Biochemist: The target is the type VI secretion system tube protein Hcp, from Myxococcota: MQNIFWEIDGIKGESTSAQGKDMIELLSFSHGVAMPLTAGPSNTSRASGRCVHNDFTITKYLDIASPTLNLKCCGGEDIKSMKVHIWKADVAGAPHKYMTYTFDSCIITSVSVTGGGDQPIETITFGYKKVTWDYAQQKQEAPGGAKGKSSASFSVEENKGK

The starting nanobody is: QVQLQESGGGLVQAGGSLRLSCAASGSTGTFDLMGWYRQAPGKQRELVAHSYPKVEPYYADSVKGRFTISRDNAKNTVYLQMNSLKPEDTAVYYCNADTDDYTDPDSDYWGQGTQVTVSS

Modelled complex:
Amino acid sequence: MQNIFWEIDGIKGESTSAQGKDMIELLSFSHGVAMPLTAGPSNTSRASGRCVHNDFTITKYLDIASPTLNLKCCGGEDIKSMKVHIWKADVAGAPHKYMTYTFDSCIITSVSVTGGGDQPIETITFGYKKVTWDYAQQKQEAPGGAKGKSSASFSVEENKGK
Amino acid sequence: QVQLQESGGGLVQAGGSLRLSCAASGSTGTFDLMGWYRQAPGKQRELVAHSYPKVEPYYADSVKGRFTISRDNAKNTVYLQMNSLKPEDTAVYYCNADTDDYTDPDSDYWGQGTQVTVSS
């Protein structure tokens, strides 16, 4: 069952899933951040790099959102907010919101489509000015145990995190 | 800081109804997950129902069709309407809520519980 949903301000998808109604169902995603190290051999020069944020990459089937996503890419239009919601089932089968990415001030940087099989598959990338990682650990036993939550954010524009 | 207070428990005959309420107080942001758990004597605490915003509520199989969870976000309150009550529903019912402020590592809040007793 689909567990990854892309929520885009102003753009609806086709999902009928309880966890992501009217959102875009994703097949996969990929993302990374990296701190380049300086080339010098000195200890003092080593950590001066600026973090590189890769575009967030998703794959999805062609759907009702596809024409709008193409147009947004063509125009380089700013999209105020996007979220990628990742769900899983707990031991009782109840839905658990495992991880949420929140992206502010996004631009669709590429849209490519591959056809020839069953449904066409699109690969889409987007950049952002700010990312927030919100993680919620599933409780191990019966409900009522200690929770595990972790969050961080980083503004690429300001080169600041928290 | 955040306190959850349950109310509406009590003694009821089988087949009857009760409506539980849980109000949040203190310094609060918006709540993401709100739900109800119960613990019968000698048993582990179990999930009864929970609700994420904009998501269809989840219900344990044992209460589907009889219980309904609802939220009033303006009042930071969650409700559990319990209909067609059975003696096996007898338990202490606990309210649980998580805020959407993930910068607070202890954003998983619990109430003190309210007793529901269903007589045969």
């Amino acid at each position: 069952m689909q567990n990854i949903f892309w929520e885009i301000d102003g753009i609806k998808g086709e999902s009928t899933s309880a966890q992501g109604k009217d959102m875009i169902e994703l097949l996969s995603f990929s993302h990374g951040v990296a701190m380049p190290l300086t080339a010098g051999p000195s200890n003092t020069s080593r950590a001066s790099g600026r973090c590189v944020h890769n575009d967030f990459t998703i794959t999805k089937y062609l759907d009702i959102a596809s024409p709008t996503l193409n147009l947004k890419c063509c125009g380089g239009e700013d999209i105020k907010s996007m979220k990628v919601h990742i769900w899983k089932a707990d031991v009782a089968g109840a839905p658990h919101k495992y991880m949420t990415y929140t992206f502010d001030s996004c631009i669709i940087t590429s849209v490519s489509v591959t056809g020839g099989g069953d449904q066409p598959i699109e690969t889409i990338t987007f950049g952002y000015k700010k990312v927030t990682w919100d993680y919620a650990q599933q409780k191990q036993e019966a409900p009522g145990g200690a929770k595990g939550k972790s969050s961080a954010s980083f503004s690429v524009e300001e080169n600041k995190g928290k | 800081q955040v306190q959850l207070q349950e109310s509406g428990g009590g003694l009821v005959q089988a087949g009857g109804s009760l409506r539980l309420s849980c109000a949040a107080s203190g310094s609060t942001g918006t709540f993401d997950l709100m739900g109800w758990y119960r613990q019968a004597p000698g048993k582990q605490r179990e999930l009864v129902a929970h609700s994420y915003p904009k998501v269809e509520p989840y219900y344990a199989d044992s209460v589907k069709g009889r219980f309904t969870i609802s939220r009033d976000n303006a009042k930071n309150t969650v409700y559990l309407q319990m209909n067609s009550l059975k003696p096996e529903d007898t338990a202490v019912y606990y309210c649980n809520a998580d805020t959407d402020d993930y910068t607070d590592p202890d954003s998983d809040y619990w109430g003190q519980g309210t007793q529901v007793t269903v007589s045969s």

Structural biologist: All structures and binding changes here are computed predictions, not laboratory measurements.

Biochemist: With residues numbered sequentially along each chain, the first trial makes D32E in the binder's CDR1 and Y52F in CDR2. What happens?

Structural biologist: A large predicted loss. Asp32 forms a salt bridge with Hcp's Lys97, while Tyr52 rests against Hcp's Trp87 and Lys97 and hydrogen-bonds to the Lys97 backbone. The variant cannot be placed reliably. Losing the tyrosine hydroxyl could explain that, but the replacements come together.

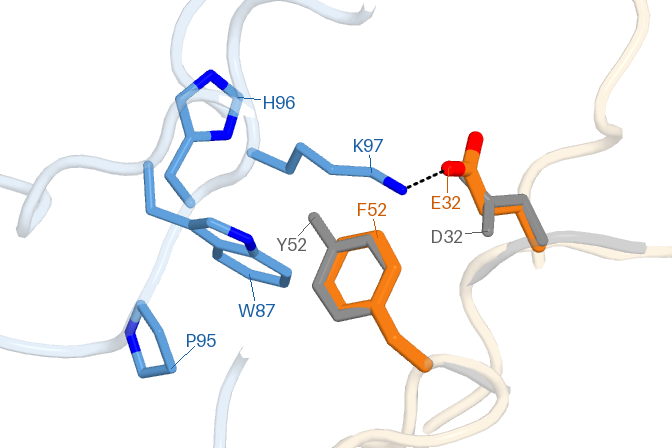
Y52F and D32E near Hcp's Trp87 and Lys97, with old side chains gray, new ones orange and target residues blue. The close-ups each come from a single predicted structure, whose polar contacts are dashed; the discussion ignores those that don't recur across predictions.

Biochemist: What about D104I, in CDR3?

Structural biologist: Predicted binding is improved, making this the best design so far. Asp104 has no lasting contact, and Ile104 only grazes Hcp's Lys149. Elsewhere, framework Tyr37 gains packing and a hydrogen bond at Hcp's Gly144, and the binder's Glu56 gains a backbone hydrogen bond with Hcp's Ala18. The benefit may therefore be indirect.

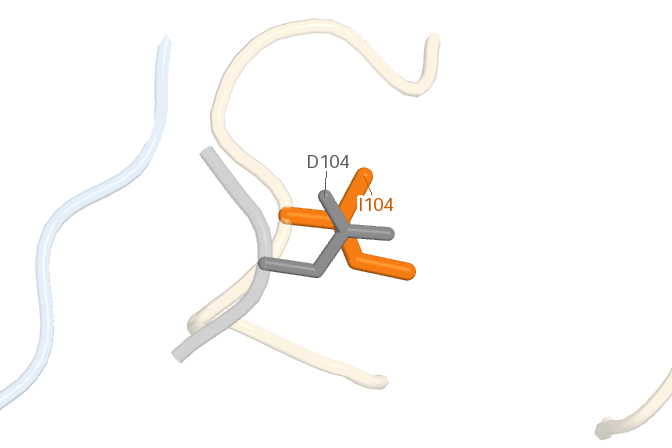
D104I, with no target residue close enough to draw.

Biochemist: From there, V55L with I104P?

Structural biologist: By the model, it is far less likely to bind. Val55 sits against Hcp's Gln19 and Trp87, but the variant has no dependable placement. Leucine might crowd that spot, or proline might distort CDR3.

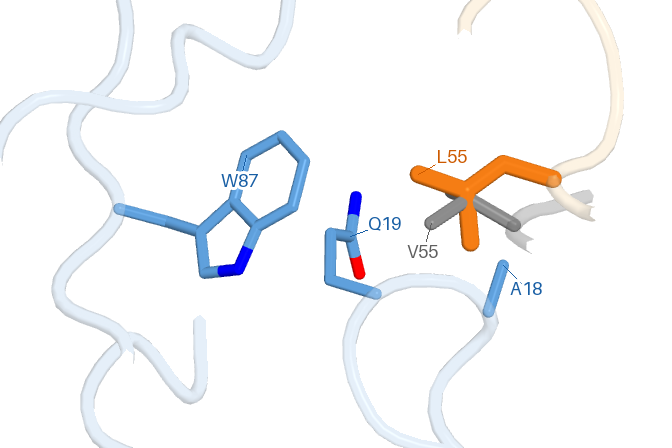
V55L beside Hcp's Ala18, Gln19 and Trp87.

Biochemist: And Y58N with D101E?

Structural biologist: Predicted binding is sharply reduced. Tyr58 lies across Hcp's Gly93, Ala94 and Pro95, whereas the binder's Asp101 has no regular partner. A small polar asparagine may cover that nonpolar patch poorly, though the variant's position is uncertain and D101E could contribute.

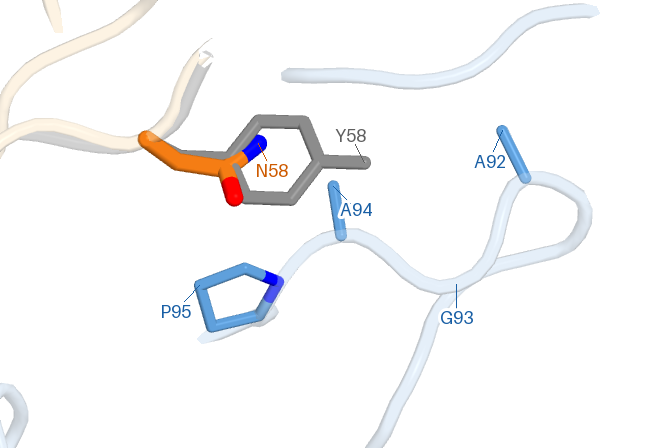
Y58N beside Hcp's Gly93, Ala94 and Pro95.

Biochemist: How does Y58R fare with T99V?

Structural biologist: It also gives a large predicted loss, without a trustworthy complex. Arginine puts a charge where the ring covers that patch. Thr99 bonds to Hcp's Lys149 through its own backbone, which valine could do too, but losing its hydroxyl might alter the loop.

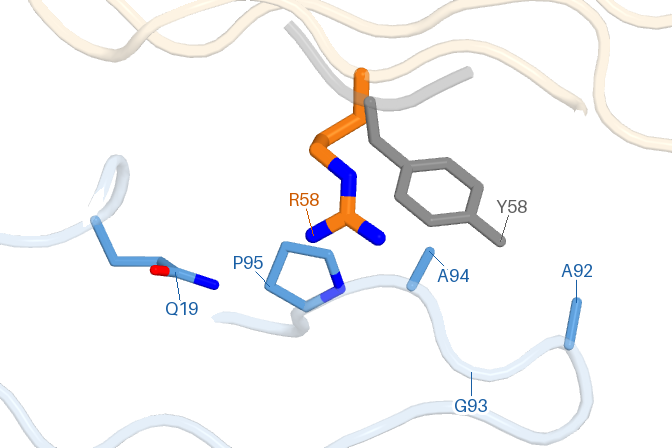
Y58R near Hcp's Gln19, Ala94 and Pro95.

Biochemist: And Y58F alone?

Structural biologist: Predicted binding is essentially unchanged, and tyrosine stays. Phenylalanine covers the same target residues, suggesting that the hydroxyl is dispensable here.

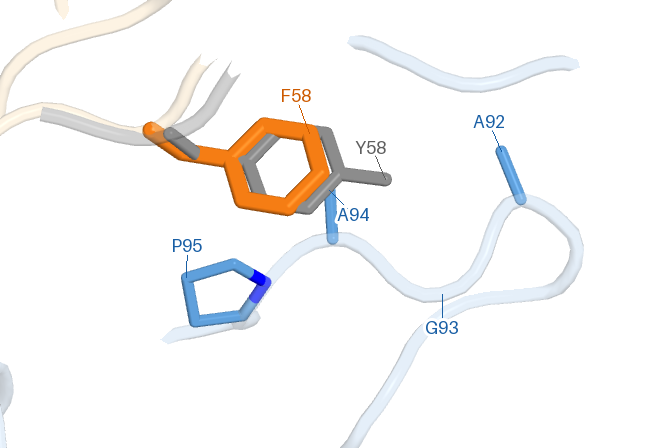
Y58F beside Hcp's Gly93, Ala94 and Pro95.

Biochemist: What do D32Q and Y102E do?

Structural biologist: The modelled interaction gets much weaker. Gln32 loses the salt bridge to Hcp's Lys97 and merely brushes Lys149. Tyr102 spans Hcp's Asp134, Tyr135, Ala136 and Lys149, while Glu102 meets Ser151 instead, perhaps repelled by Asp134. The binder shifts: its Asp98 pairs with Hcp's Lys139, but its Tyr37 leaves Hcp's Pro143 and Gly144.

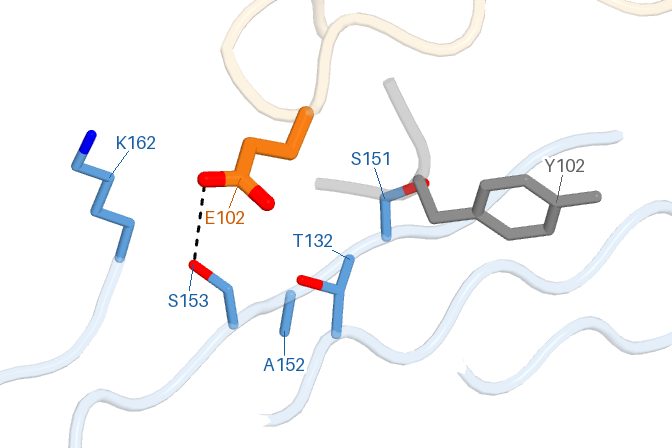
Y102E near Hcp's Thr132, Ser151 and Lys162, with the old binder laid onto the new pose.

Biochemist: What about Y58W?

Structural biologist: There is no appreciable predicted change, so Tyr58 remains. Tryptophan lies on the same stretch of Hcp, which seems to accept aromatic rings of different sizes.

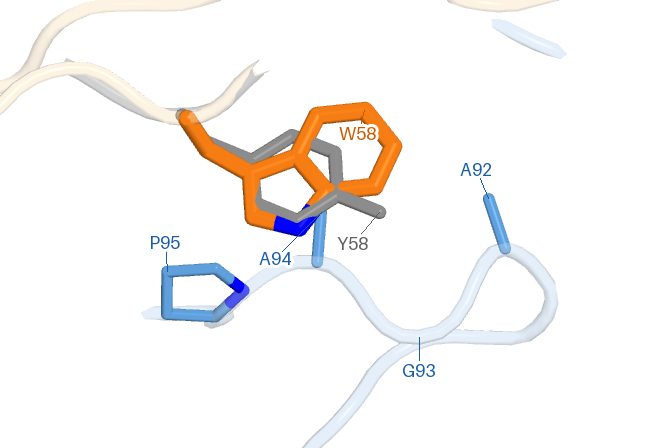
Y58W beside Hcp's Gly93, Ala94 and Pro95.

Biochemist: And D101R?

Structural biologist: It is expected to reduce affinity greatly. Neither side chain holds a contact with Hcp. Although the binder's Lys54 gains a salt bridge to Hcp's Glu7, its Tyr37 loses packing against Hcp's Pro143 and Gly144, and its His50 leaves Hcp's Pro95. Reversing the charge may reshape CDR3 or suit this lysine-rich surface poorly.

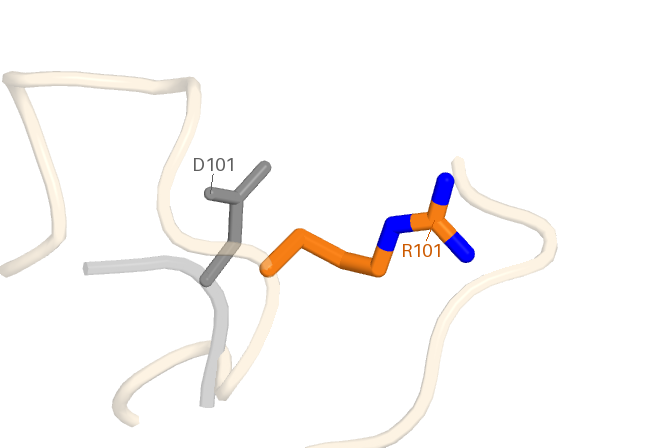
D101R, with no target residue close enough to draw.

Biochemist: What comes of D32E with D108N?

Structural biologist: A predicted gain, and both join the best design so far. Glu32 keeps the salt bridge to Hcp's Lys97 and, being longer, also reaches Lys149. Asp108 has a salt bridge to Hcp's Lys139 and a hydrogen bond to the Gly145 backbone; Asn108 instead hydrogen-bonds to Lys139 and rests against Gly145. The binder's Asn96 settles onto Hcp's Gly144, and its Asp98 onto Gly145 and Lys149, though contacts with Hcp's Gly93 and Ala136 go.

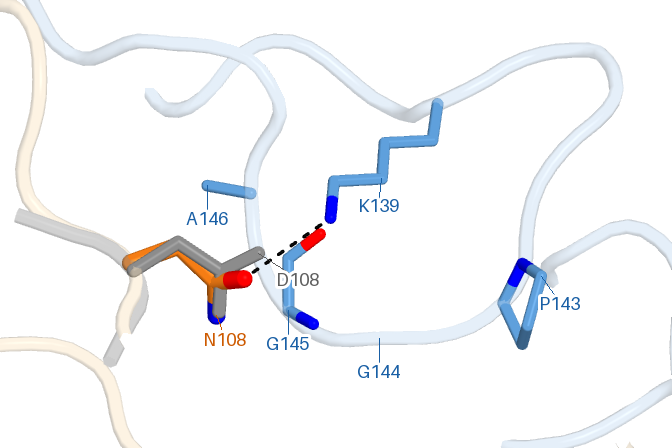
D108N near Hcp's Lys139, Gly144 and Gly145.

Biochemist: Building on that, E56M with Y102E?

Structural biologist: The model makes binding far less likely. Glu56 normally touches Hcp's Ala18, and Tyr102 covers the target strands around Asp134 and Lys149. The variant finds no convincing fit. Suspicion falls on Y102E again, but neither trial isolates it.

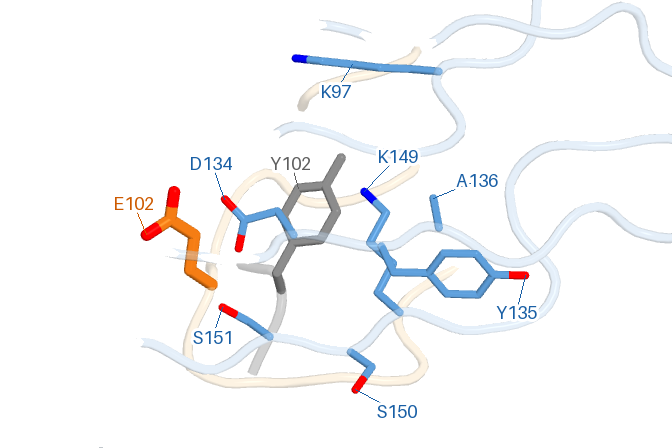
Y102E near Hcp's Asp134, Tyr135 and Lys149, with the variant laid onto the earlier design's pose.

Biochemist: How about G29A in CDR1 with P53L in CDR2?

Structural biologist: The modelled interaction gets stronger, and both carry forward. Neither position steadily touches Hcp before or after, although Tyr102 regains the target's Ala136. The contacts don't really explain the gain; altered loop shape is one possibility.

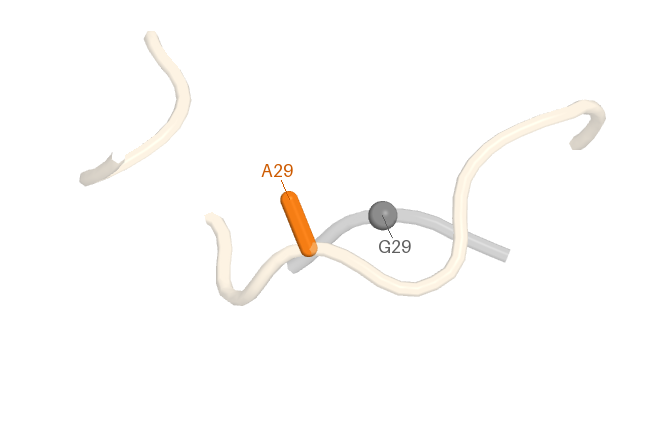
G29A, with no target residue close enough to draw.

Biochemist: What does the reversal N108D do?

Structural biologist: Predicted binding is reduced, so Asn108 stays. Aspartate restores the salt bridge to Hcp's Lys139 but gives up packing against Gly145. The binder's Glu32, Arg45 and Asn96 also lose their respective contacts with Hcp's Lys149, Pro143 and Gly144. The neutral amide apparently lets the wider interface seat better.

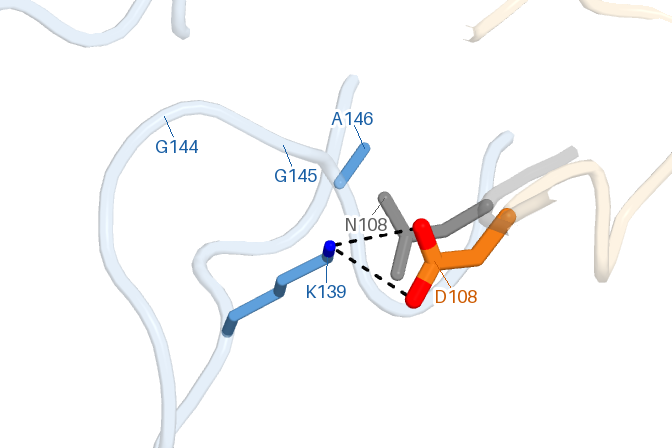
N108D near Hcp's Lys139 and Gly145.

Biochemist: And T99I with I104P?

Structural biologist: That pair is expected to reduce affinity substantially. Ile99 retains the backbone hydrogen bond to Hcp's Lys149, but Pro104 no longer brushes that lysine. Tyr102 trades Hcp's Tyr135 and Ala136 for Ser151, and Asn96 leaves Hcp's Gly144. Either replacement might be rearranging CDR3.

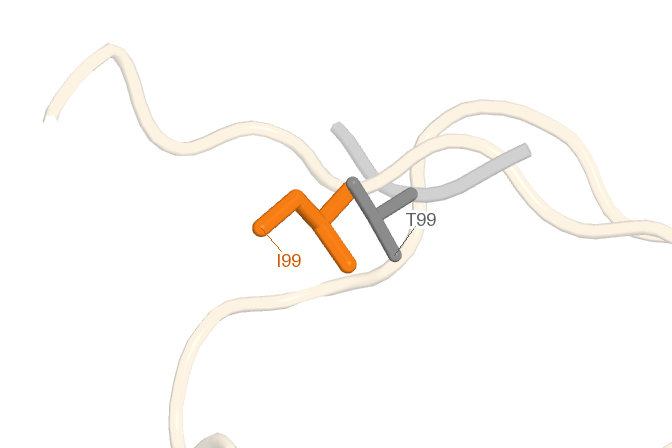
T99I, with no target residue close enough to draw.

Biochemist: What about Y58F together with N108D?

Structural biologist: A predicted loss. Phe58 keeps Hcp's Ala94 and Pro95 and adds Gly93. Asp108 pairs with Hcp's Lys139, but Glu32 loses the target's Lys149, and the binder's Asn96 and Asp98 lose packing against Hcp's glycine loop. The single replacements point to N108D as the cause.

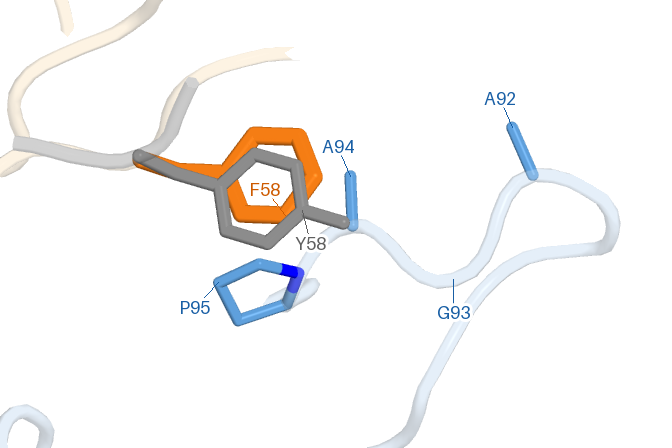
Y58F near Hcp's Gly93, Ala94 and Pro95.

Biochemist: And T28D with N108D?

Structural biologist: The modelled interaction gets weaker. Binder position 28 has no stable partner either way. Asp108 again bridges to Hcp's Lys139 while Glu32 loses the target's Lys149, and here Tyr37 releases Hcp's Gly144. The outcome resembles that of N108D alone.

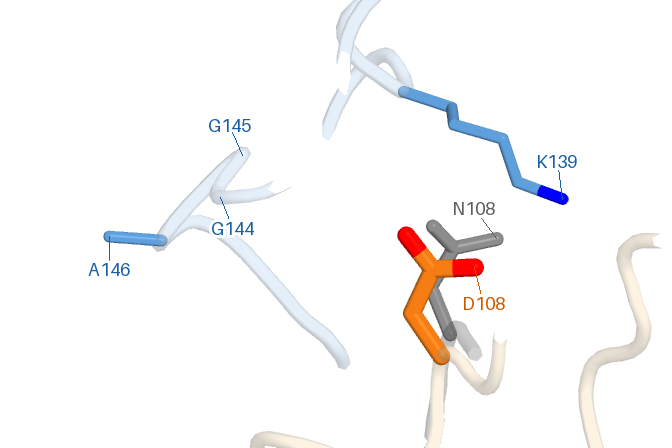
N108D beside Hcp's Lys139, Gly144 and Gly145.

Biochemist: What happens with Y52W and Y102R?

Structural biologist: Predicted binding is greatly reduced, and no reliable arrangement emerges. Tryptophan may fit poorly beside Hcp's Trp87 and forfeit the hydrogen bond to Lys97, while arginine replaces a ring with a positive charge near Hcp's Lys149. Their effects can't be separated.

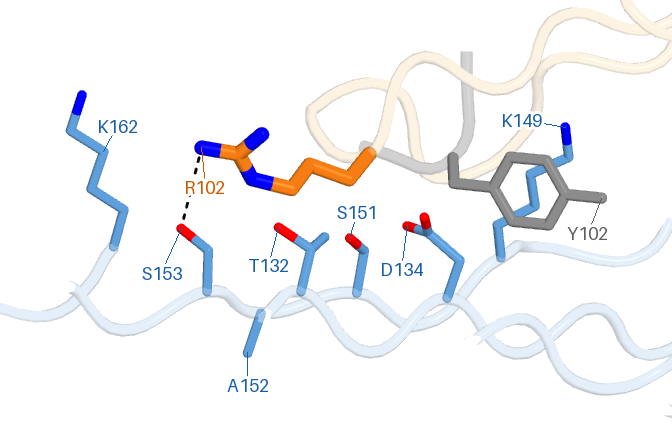
Y102R near Hcp's Asp134, Lys149 and Ser151.

Biochemist: Which design is best overall?

Structural biologist: The one carrying G29A, D32E, P53L, D104I and D108N, a large predicted gain over the start, with a confidently modelled interface: QVQLQESGGGLVQAGGSLRLSCAASGSTATFELMGWYRQAPGKQRELVAHSYLKVEPYYADSVKGRFTISRDNAKNTVYLQMNSLKPEDTAVYYCNADTDDYTIPDSNYWGQGTQVTVSS

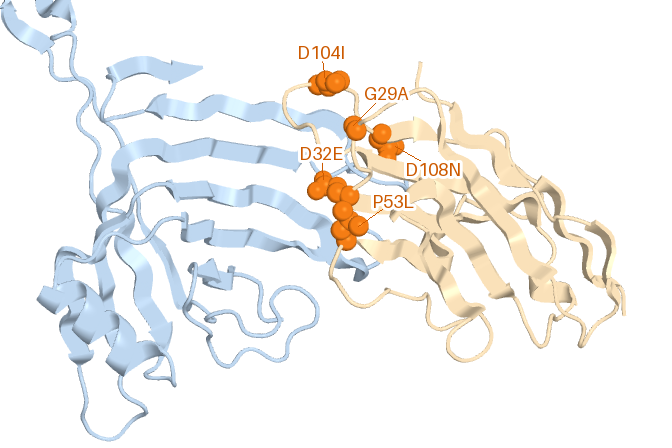
The final complex, with Hcp pale blue, the binder pale orange and side chains that differ from the start as orange spheres.

Biochemist: So what does this target want from a binder?

Structural biologist: The predictions favor acidic and polar partners for Hcp's lysines: Glu32 between Lys97 and Lys149, CDR3 hydrogen bonds to Lys149, and neutral Asn108 rather than aspartate beside Lys139. The binder's Tyr37, Arg45, Asn96, Asp98 and Trp110 enclose Hcp's loop from Pro143 to Ala146.

They also favor an aromatic ring at binder position 58, over Hcp's Ala94 and Pro95, and isoleucine over aspartate at 104. The binder's Tyr52 and Val55, against Hcp's Trp87, and its Tyr102, across the target strands, look worth keeping, though that evidence comes from paired replacements.

The predictions argue against arginine at binder position 101 and, less certainly, against proline at 104, asparagine or arginine at 58, nonpolar replacements for Thr99, and losing the charge at 32.